# Substitutions in a minibinder against Clostridium FliJ

The target was the flagellar FliJ protein from Clostridium.

Target sequence: MSYKFKLQKLLDIREEKEEGKKREFVQAMTSQNLVEKKIKEFKTDYNQYKNVPLNLSTVERKVVLKYLNTLNMAIETEEKELKNRKVATENKRKELVQAQVERKTVEILKEKDYKRFKDEESMKEQKQADEFALYGHIRKVAERR

Starting binder sequence: MVTLEDLLRIVREVAASGISSAEERRAAYKRKFRAVARRKGDKSATAKIMEDKPEEFFSDPDD

Predicted complex (target, then binder):
Amino acid sequence: MSYKFKLQKLLDIREEKEEGKKREFVQAMTSQNLVEKKIKEFKTDYNQYKNVPLNLSTVERKVVLKYLNTLNMAIETEEKELKNRKVATENKRKELVQAQVERKTVEILKEKDYKRFKDEESMKEQKQADEFALYGHIRKVAERR
Amino acid sequence: MVTLEDLLRIVREVAASGISSAEERRAAYKRKFRAVARRKGDKSATAKIMEDKPEEFFSDPDD
């Protein structure tokens, strides 16, 4: 006999929701990683040029100093954005965990129901075997005659 | 991303051009920066400021 779980549609819905929240979490992490990469690149660039070379013209030196100031401003801006992205990522992580709990709850019900089904199948098989043995015994007794 | 070396190259090119007008030098800076930024795909806030207000990055001896 085939097994049918009465709440299978609910489980399917919750699995789909969980997958959706997983995709959203991955998207948030990807966005966060891009901001982190940009900050790292800016800081690397800043450290490369923070010691202004002595052989530059006055105009060139002013360009270097303005560039460094602009990098600092860009770093500050991206660090503020990173803070916002970390909050968004954490929120998506929490949403994913909640969807996982909701799916797992129904999944546990399915596991318990399946065990009940298998136990009932085992009892049917044992009852049938006992009935066959009894019929065989009755027939043997009746045939001794 | 536009590097400091790119910016220094622009300064040197404009200086070699012999442009005496501050307005014309600013236009030259803007044009040259825009070309480099587009070539490198730089869309940062810094790149946009450079396209609109090159004087923030390229000091003019008369300024």

All structures and binding effects described here were predicted by a model, and none is an experimental finding.

## Met50Phe/Lys53Gln

With Met50Phe/Lys53Gln applied to the starting binder, contact with the target was predicted to strengthen. Neither of these helix 3 positions had previously held a steady contact. Phe50 now rested against target Val63, and Gln53 grazed target Lys66. The binder also shifted, bringing its Leu8 onto target Val64 and its Ile49 onto target Lys66 and Tyr67. An aromatic ring plausibly suited this nonpolar patch, although the two substitutions were not separated. Both were kept, and this variant became the parent.

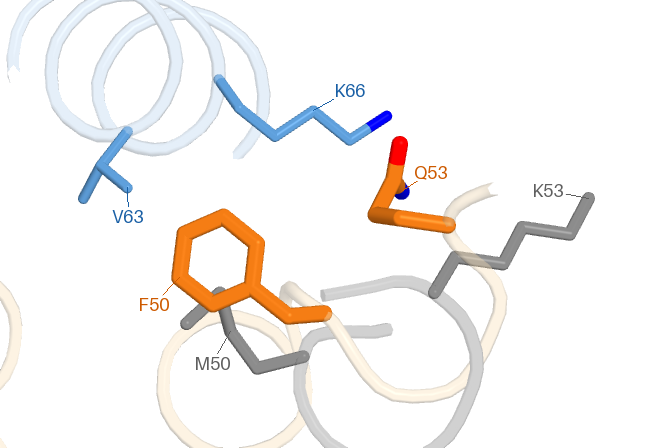
Met50Phe/Lys53Gln near target Val63 and Lys66, with the old binder laid onto the new pose, old side chains in gray, new ones in orange and target residues in blue. Each close-up shows one of several predicted models, with close polar atoms joined by dashes; the description keeps to bonds found in a majority of the models.

## Leu7Ala/Phe57Leu

By the model's reckoning, Leu7Ala/Phe57Leu was a weaker binder than the parent. Leu7 in helix 1 had lain against target Val63 and Tyr67. Phe57 in helix 3 had covered target Lys62, Val63 and Lys66, with a backbone hydrogen bond to Lys62. The variant could not be placed reliably, so its contacts were unknown. Shrinking two side chains around target Val63 may have removed too much nonpolar surface.

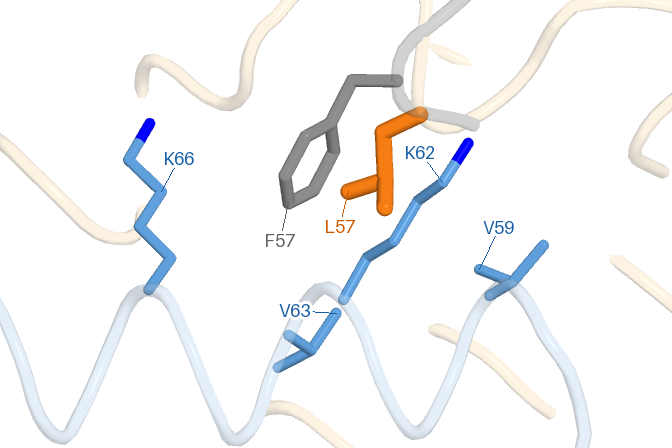
Phe57Leu with target Val59, Lys62, Val63 and Lys66.

## Leu4Val/Phe57Tyr

Leu4Val/Phe57Tyr was compared with the parent, and its predicted binding was judged worse. In helix 1, Val4 kept the leucine's partners, target Tyr49, Val64 and Tyr67. Tyr57 stayed on target Lys66 and hydrogen-bonded to Thr70, but gave up Lys62 and Val63. Binder Glu56 also lost its backbone hydrogen bond to target Lys62. The added hydroxyl may have drawn the ring away from a favorable seat, though the shorter valine could have contributed too.

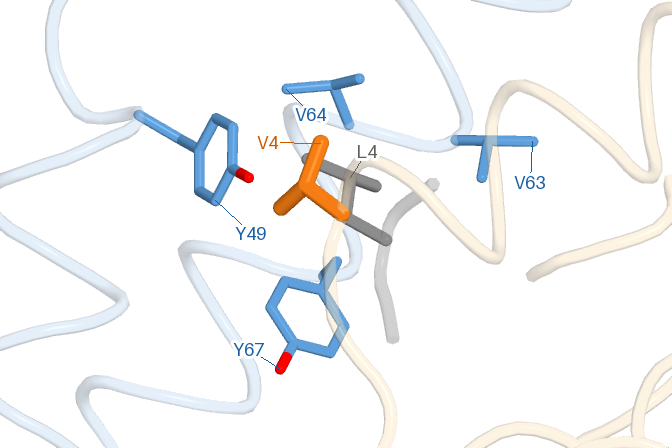
Leu4Val with target Tyr49, Val63, Val64 and Tyr67.

## Arg12Thr/Tyr29Asn

The computed binding call for Arg12Thr/Tyr29Asn was a loss. Arg12 in helix 1 had leaned on target Glu60 and formed a salt bridge with it, whereas Thr12 offered only a hydrogen bond. In helix 2, Asn29 did not maintain the tyrosine's contact with target Val59. The pose moved, and binder Phe50 took the place of binder Thr46 against target Tyr67 and Thr70. This variant alone could not show which substitution was responsible.

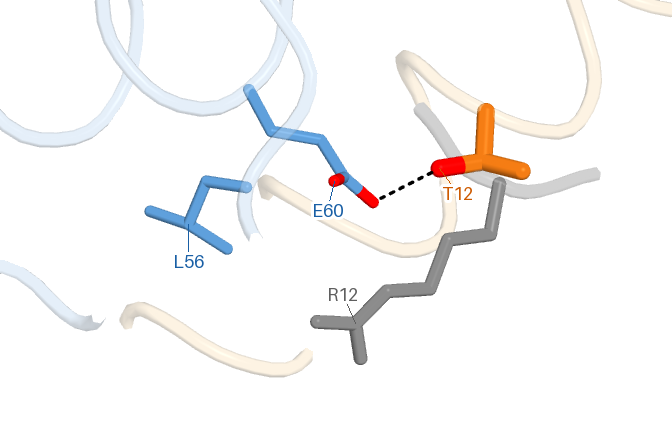
Arg12Thr with target Leu56 and Glu60.

## Val11Ile/Pro61Gln

Val11Ile/Pro61Gln was predicted to render the binder less potent than the parent at binding the target. Ile11 in helix 1 kept the valine's contacts with target Val59 and Glu60 and also reached Val63. In the binder's C-terminal loop, Gln61 exchanged the proline's contact with target Thr58 for a backbone hydrogen bond to Lys62. These contacts did not explain the decline, though losing the rigidity of proline was one possible cost.

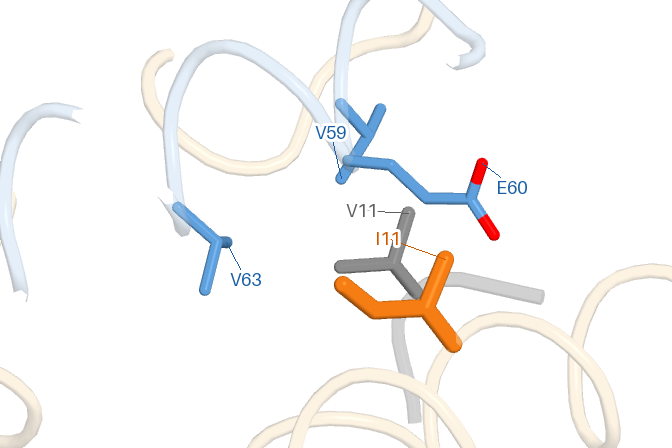
Val11Ile with target Val59, Glu60 and Val63.

## Leu4Trp

When the binder took on Leu4Trp, its modelled engagement with the target was severely impaired. Leu4 had nestled among target Tyr49, Val64 and Tyr67, and with tryptophan there the model found no dependable binding arrangement. The rigid double ring was probably too bulky for a space that accommodated leucine.

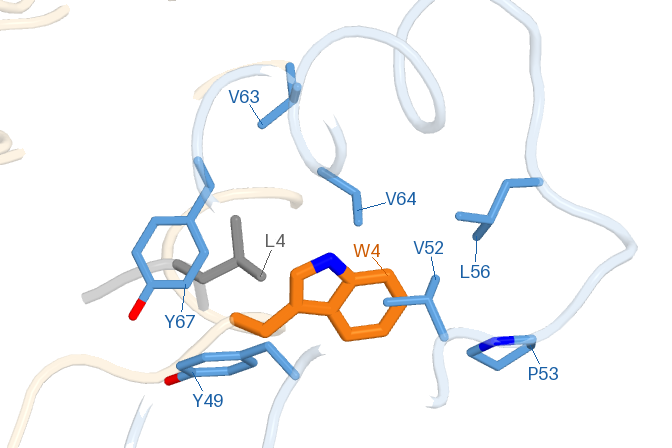
Leu4Trp with target Tyr49, Val52, Pro53, Leu56, Val63, Val64 and Tyr67.

## Arg12Gln

With Arg12Gln applied, predicted binding persisted essentially unchanged. A hydrogen bond to target Glu60 replaced the arginine's salt bridge and packing, and binder Thr46 picked up target Leu71. A positive charge at position 12 therefore seemed dispensable, perhaps because a long neutral amide could also satisfy the carboxylate. The parent kept Arg12.

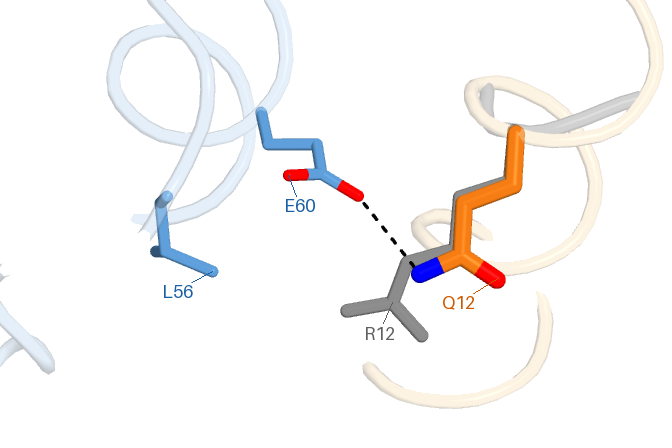
Arg12Gln with target Leu56 and Glu60.

## Glu5Ile/Phe57Tyr

The model rated Glu5Ile/Phe57Tyr a weaker binder than the parent. Ile5 in helix 1 settled against target Tyr49, which the glutamate had only brushed. Tyr57, however, again left target Lys62 and Val63, retaining just Lys66. Binder Ile49 lost target Lys66 and Tyr67, while binder Phe50 moved from target Val63 to Tyr67. Two setbacks sharing Phe57Tyr cast suspicion on the tyrosine, although it was never tried alone.

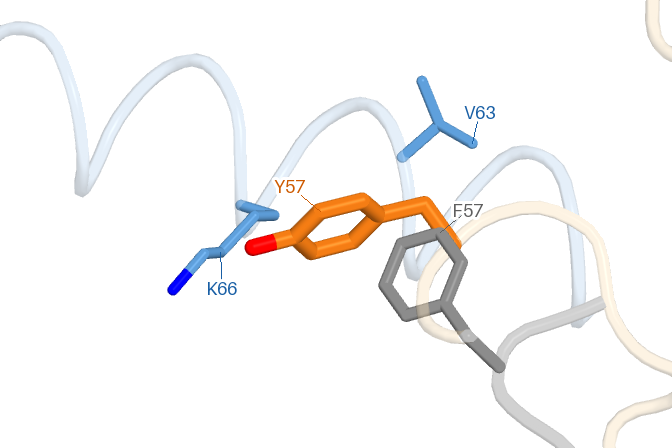
Phe57Tyr with target Val63 and Lys66, the old binder laid onto the new pose.

## Thr46Met

Thr46Met was set against the parent, and its computed binding was judged about equivalent. Met46 in helix 3 preserved the threonine's contacts with target Tyr67 and Thr70 and extended to Leu71. The extra nonpolar contact may have been offset by the cost of ordering a flexible side chain. The substitution was not carried forward.

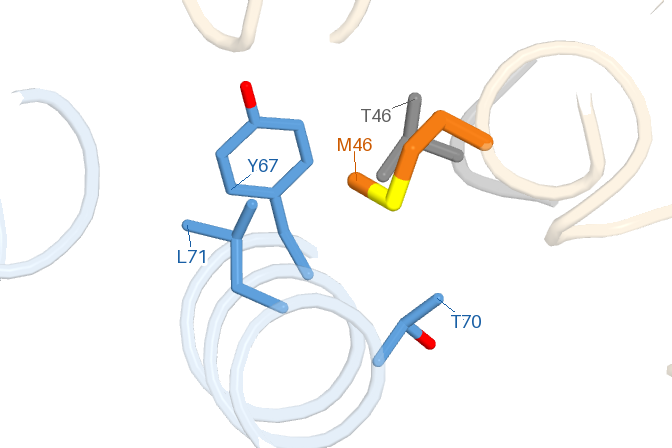
Thr46Met with target Tyr67, Thr70 and Leu71.

## Leu8Phe

For Leu8Phe, the prediction was a loss of binding. Leu8 in helix 1 had fitted against target Glu60, Val63 and Val64, but the variant yielded no trustworthy pose. Both side chains are hydrophobic, so the likelier problem was the size and flat shape of the ring.

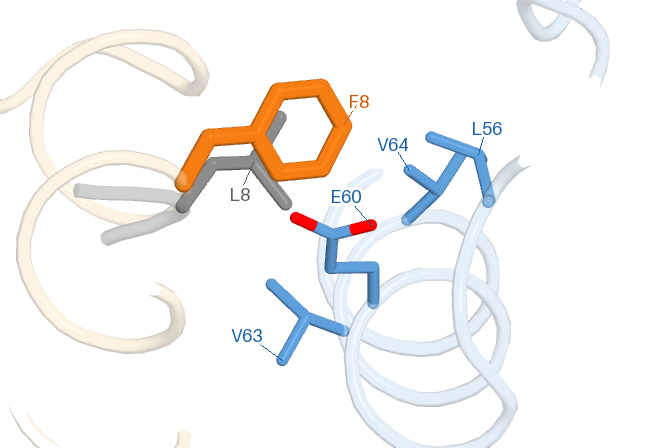
Leu8Phe with target Leu56, Glu60, Val63 and Val64.

## Leu4Tyr

Leu4Tyr was expected to leave the binder less potent at binding than the parent. As with tryptophan, the model could not settle on a placement, so nothing could be said about what replaced the leucine's contacts with target Tyr49, Val64 and Tyr67. Together, the two variants suggested that this site had little room for an aromatic side chain.

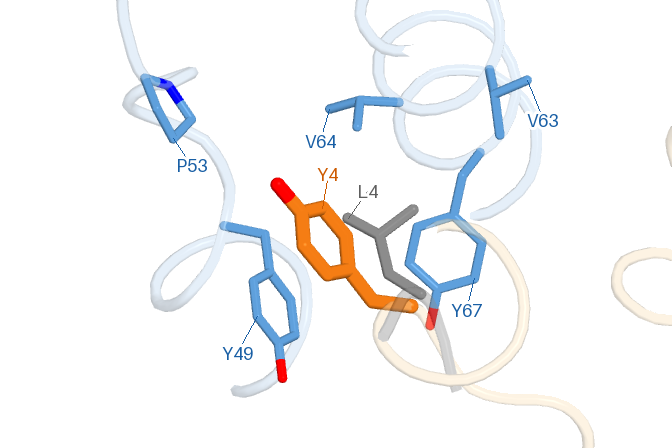
Leu4Tyr with target Tyr49, Pro53, Val63, Val64 and Tyr67.

## Leu7Ile

Once the binder took on Leu7Ile, its predicted engagement with the target was enhanced. Leu7 had touched target Val63 and Tyr67, while Ile7 touched only Tyr67. Binder Phe58 moved onto target Val63, and binder Thr46 reached target Leu71. Meanwhile, binder Val11 lost target Val59 and Glu60, and binder Ile49 lost target Tyr67. This mixed exchange gave no clear explanation, though branching closer to the backbone may have helped neighboring side chains repack. The variant became the new parent.

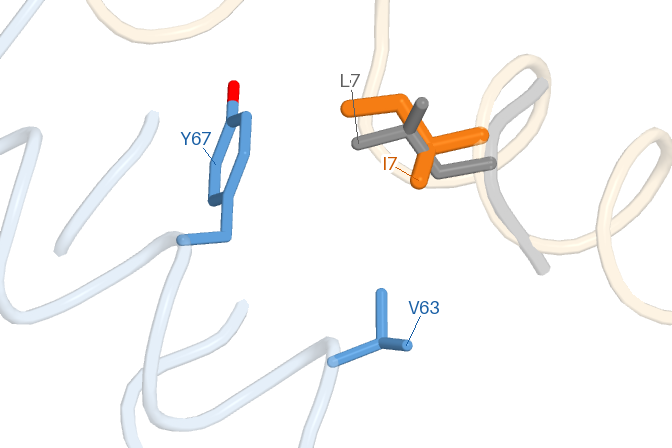
Leu7Ile with target Val63 and Tyr67.

## Pro54Phe

With Pro54Phe applied, contact with the target was predicted to strengthen greatly. Pro54 in helix 3 had made no lasting contact, whereas Phe54 lay against target Lys66 and Tyr67. The pose shifted, taking binder Ile7 from target Tyr67 to Val63 and binder Thr46 from target Tyr67 to Phe42. Binder Val11 regained target Val59, and binder Leu8 left target Val64.

Two effects may have combined. A phenyl ring can pack against both a tyrosine and the hydrocarbon stem of a lysine, and replacing proline restores a backbone amide hydrogen that supports a regular helix. The substitution was carried into the parent.

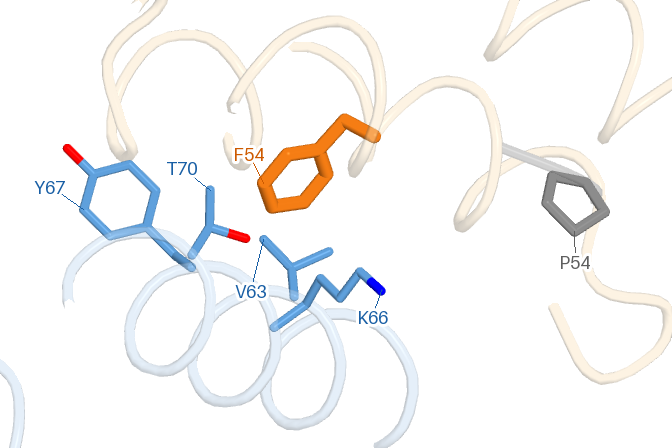
Pro54Phe with target Val63, Lys66, Tyr67 and Thr70, the old binder laid onto the new pose.

## Asp52Glu

By the model's estimate, Asp52Glu was about as good a binder as the parent. Neither side chain at this helix 3 position made steady contact with the target, so lengthening it while keeping its charge presumably changed little at the interface. Asp52 was retained.

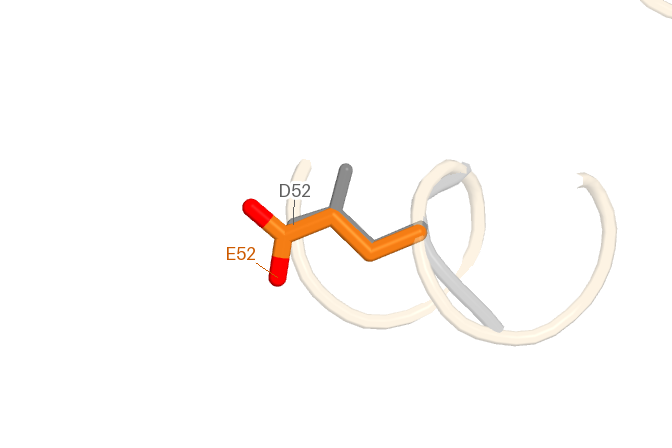
Asp52Glu, with no target residue close enough to be drawn.

## Ile7Ala/Gln53Phe

Ile7Ala/Gln53Phe was weighed against the parent, and its predicted binding was judged far worse. Ala7 only skimmed target Val63, where the isoleucine had packed. Gln53 had hydrogen-bonded to target Lys66 and lain along Lys66, Thr70 and Met73. Phe53 gained target Tyr67 but lost Met73 and the hydrogen bond, and binder Leu8 also came away from target Val63. Either substitution could have been costly, although both variants containing Ala7 fared poorly, consistent with a need for bulk there.

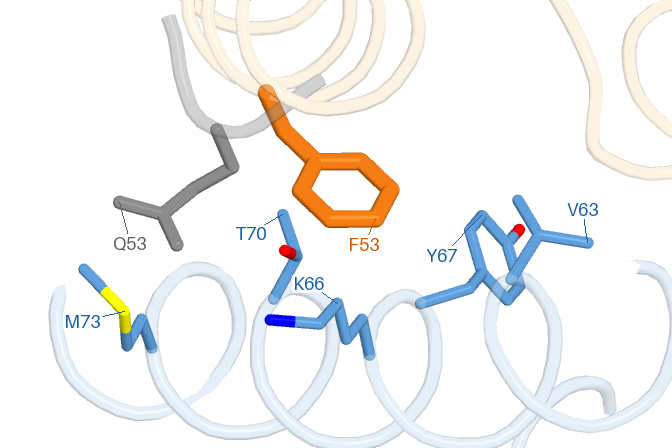
Gln53Phe with target Val63, Lys66, Tyr67, Thr70 and Met73.

## Thr46Gly/Phe50Met

The model's binding call for Thr46Gly/Phe50Met was a loss. Thr46 had rested on target Phe42, Ala74 and Glu78, while Gly46 made only a backbone hydrogen bond to Glu78. Met50 held target Tyr67 and Thr70 but lacked the ring's contacts with Leu71 and Ala74. A salt bridge formed between binder Asp42 and target Lys38, and another disappeared between binder Glu56 and target Lys66. Thinner packing and glycine's low helix propensity were both plausible causes.

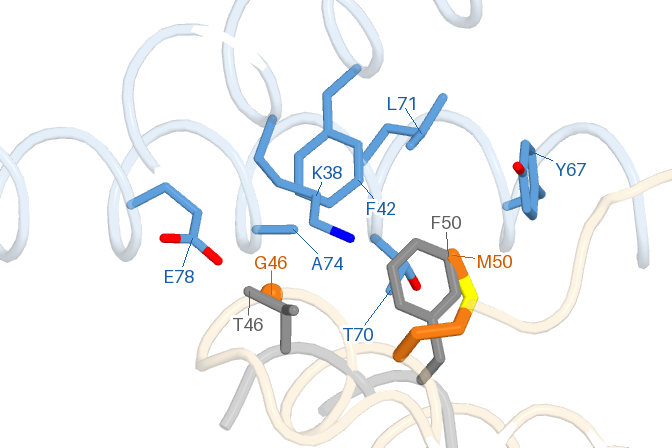
Thr46Gly/Phe50Met with target Lys38, Phe42, Tyr67, Thr70, Leu71, Ala74 and Glu78.

## Glu51Tyr

Glu51Tyr was predicted to leave the binder about as potent at binding as the parent. Although it sat next to Phe50 in helix 3, position 51 had no persistent target contact before or after. An added ring apparently offered nothing where it did not meet the target, and the parent kept Glu51.

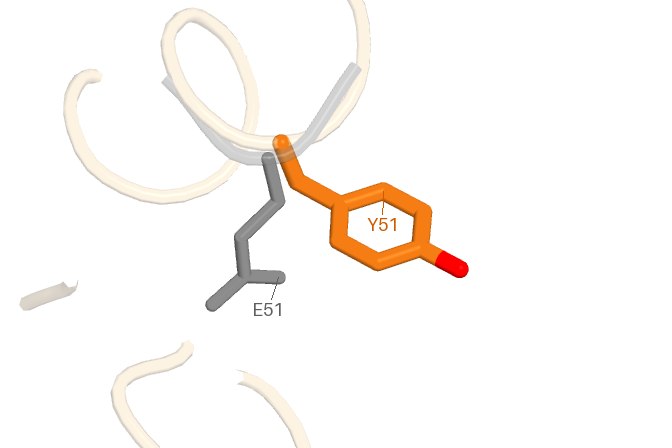
Glu51Tyr, with no target residue near enough to be drawn.

## Tyr29Ile

When the binder took on Tyr29Ile, its computed engagement with the target was sharply impaired. Tyr29 in helix 2 had made only glancing contact with target Val59, and Ile29 held no steady contact. The pose changed, with binder Met1 and Thr46 leaving target Phe42 and binder Ile7 leaving target Val63. New contacts, including a hydrogen bond from binder Thr46 to target Tyr67, evidently did not compensate.

So light a direct contact could hardly account for the size of the effect. The tyrosine may instead have supported the arrangement of the binder's helices, which would also fit the earlier decline with Arg12Thr/Tyr29Asn. Tyr29 was retained.

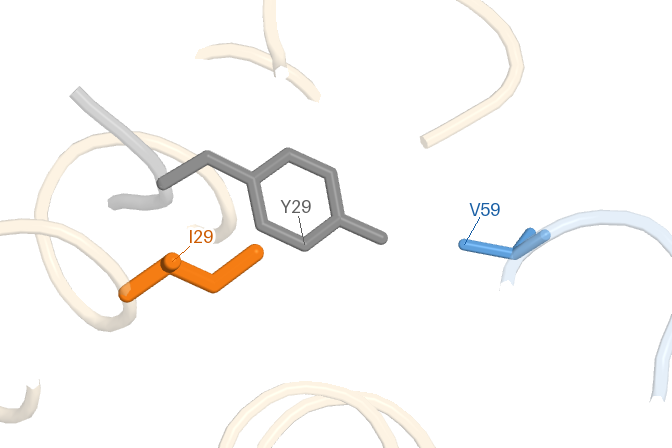
Tyr29Ile with target Val59.

## Final design: Leu7Ile/Met50Phe/Lys53Gln/Pro54Phe

The best design overall was the parent established by Pro54Phe. It was predicted to bind far better than the starting binder, and its interface was modelled with confidence.

Final binder sequence: MVTLEDILRIVREVAASGISSAEERRAAYKRKFRAVARRKGDKSATAKIFEDQFEEFFSDPDD

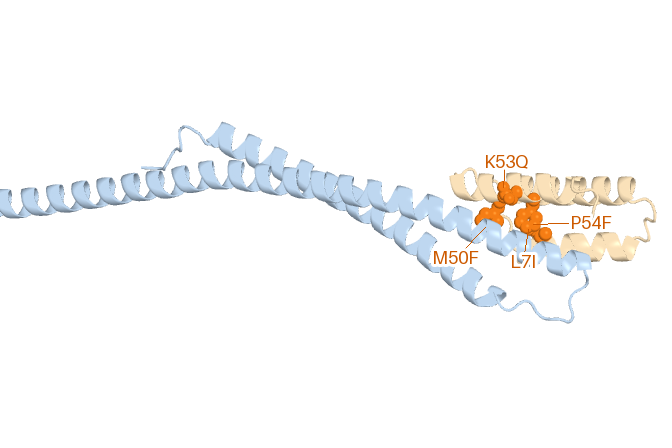
The whole final complex, with the target in pale blue, the binder in pale orange and the side chains that differ from the start as orange spheres.

## What this target wants from a binder

The predictions favored a largely nonpolar face, built from binder helices 1 and 3, laid along the target helix from Val59 to Glu78 and reaching target Phe42 and Tyr49. On helix 1 they favored branched aliphatic side chains of moderate size: Leu4 against target Tyr49, Val64 and Tyr67, Ile7 and Leu8 around target Val63, and Val11 on target Val59. Binder position 12 paired with target Glu60 about equally well as arginine or glutamine.

On helix 3 the predictions favored phenylalanines. Phe50 covered target Tyr67, Thr70, Leu71 and Ala74, Phe54 met target Lys66 and Tyr67, and Phe57 lay on target Lys62, Val63 and Lys66. Only the benefit of Phe54 was isolated by a single substitution. Binder Gln53 and Glu56 gave target Lys66 a hydrogen bond and a salt bridge, respectively. Binder Thr46 extended the interface to target Phe42, Ala74 and Glu78, and binder Ile49 to target Met73 and Thr77.

The predictions argued against aromatic rings at binder positions 4 and 8, proline at 54, and replacing Tyr29 despite its marginal contact. Alanine at 7, glycine at 46, phenylalanine at 53 and leucine or tyrosine at 57 also looked unfavorable, with less certainty because each appeared only alongside another substitution. The changes tried at binder positions 51 and 52, away from the target, brought no predicted benefit.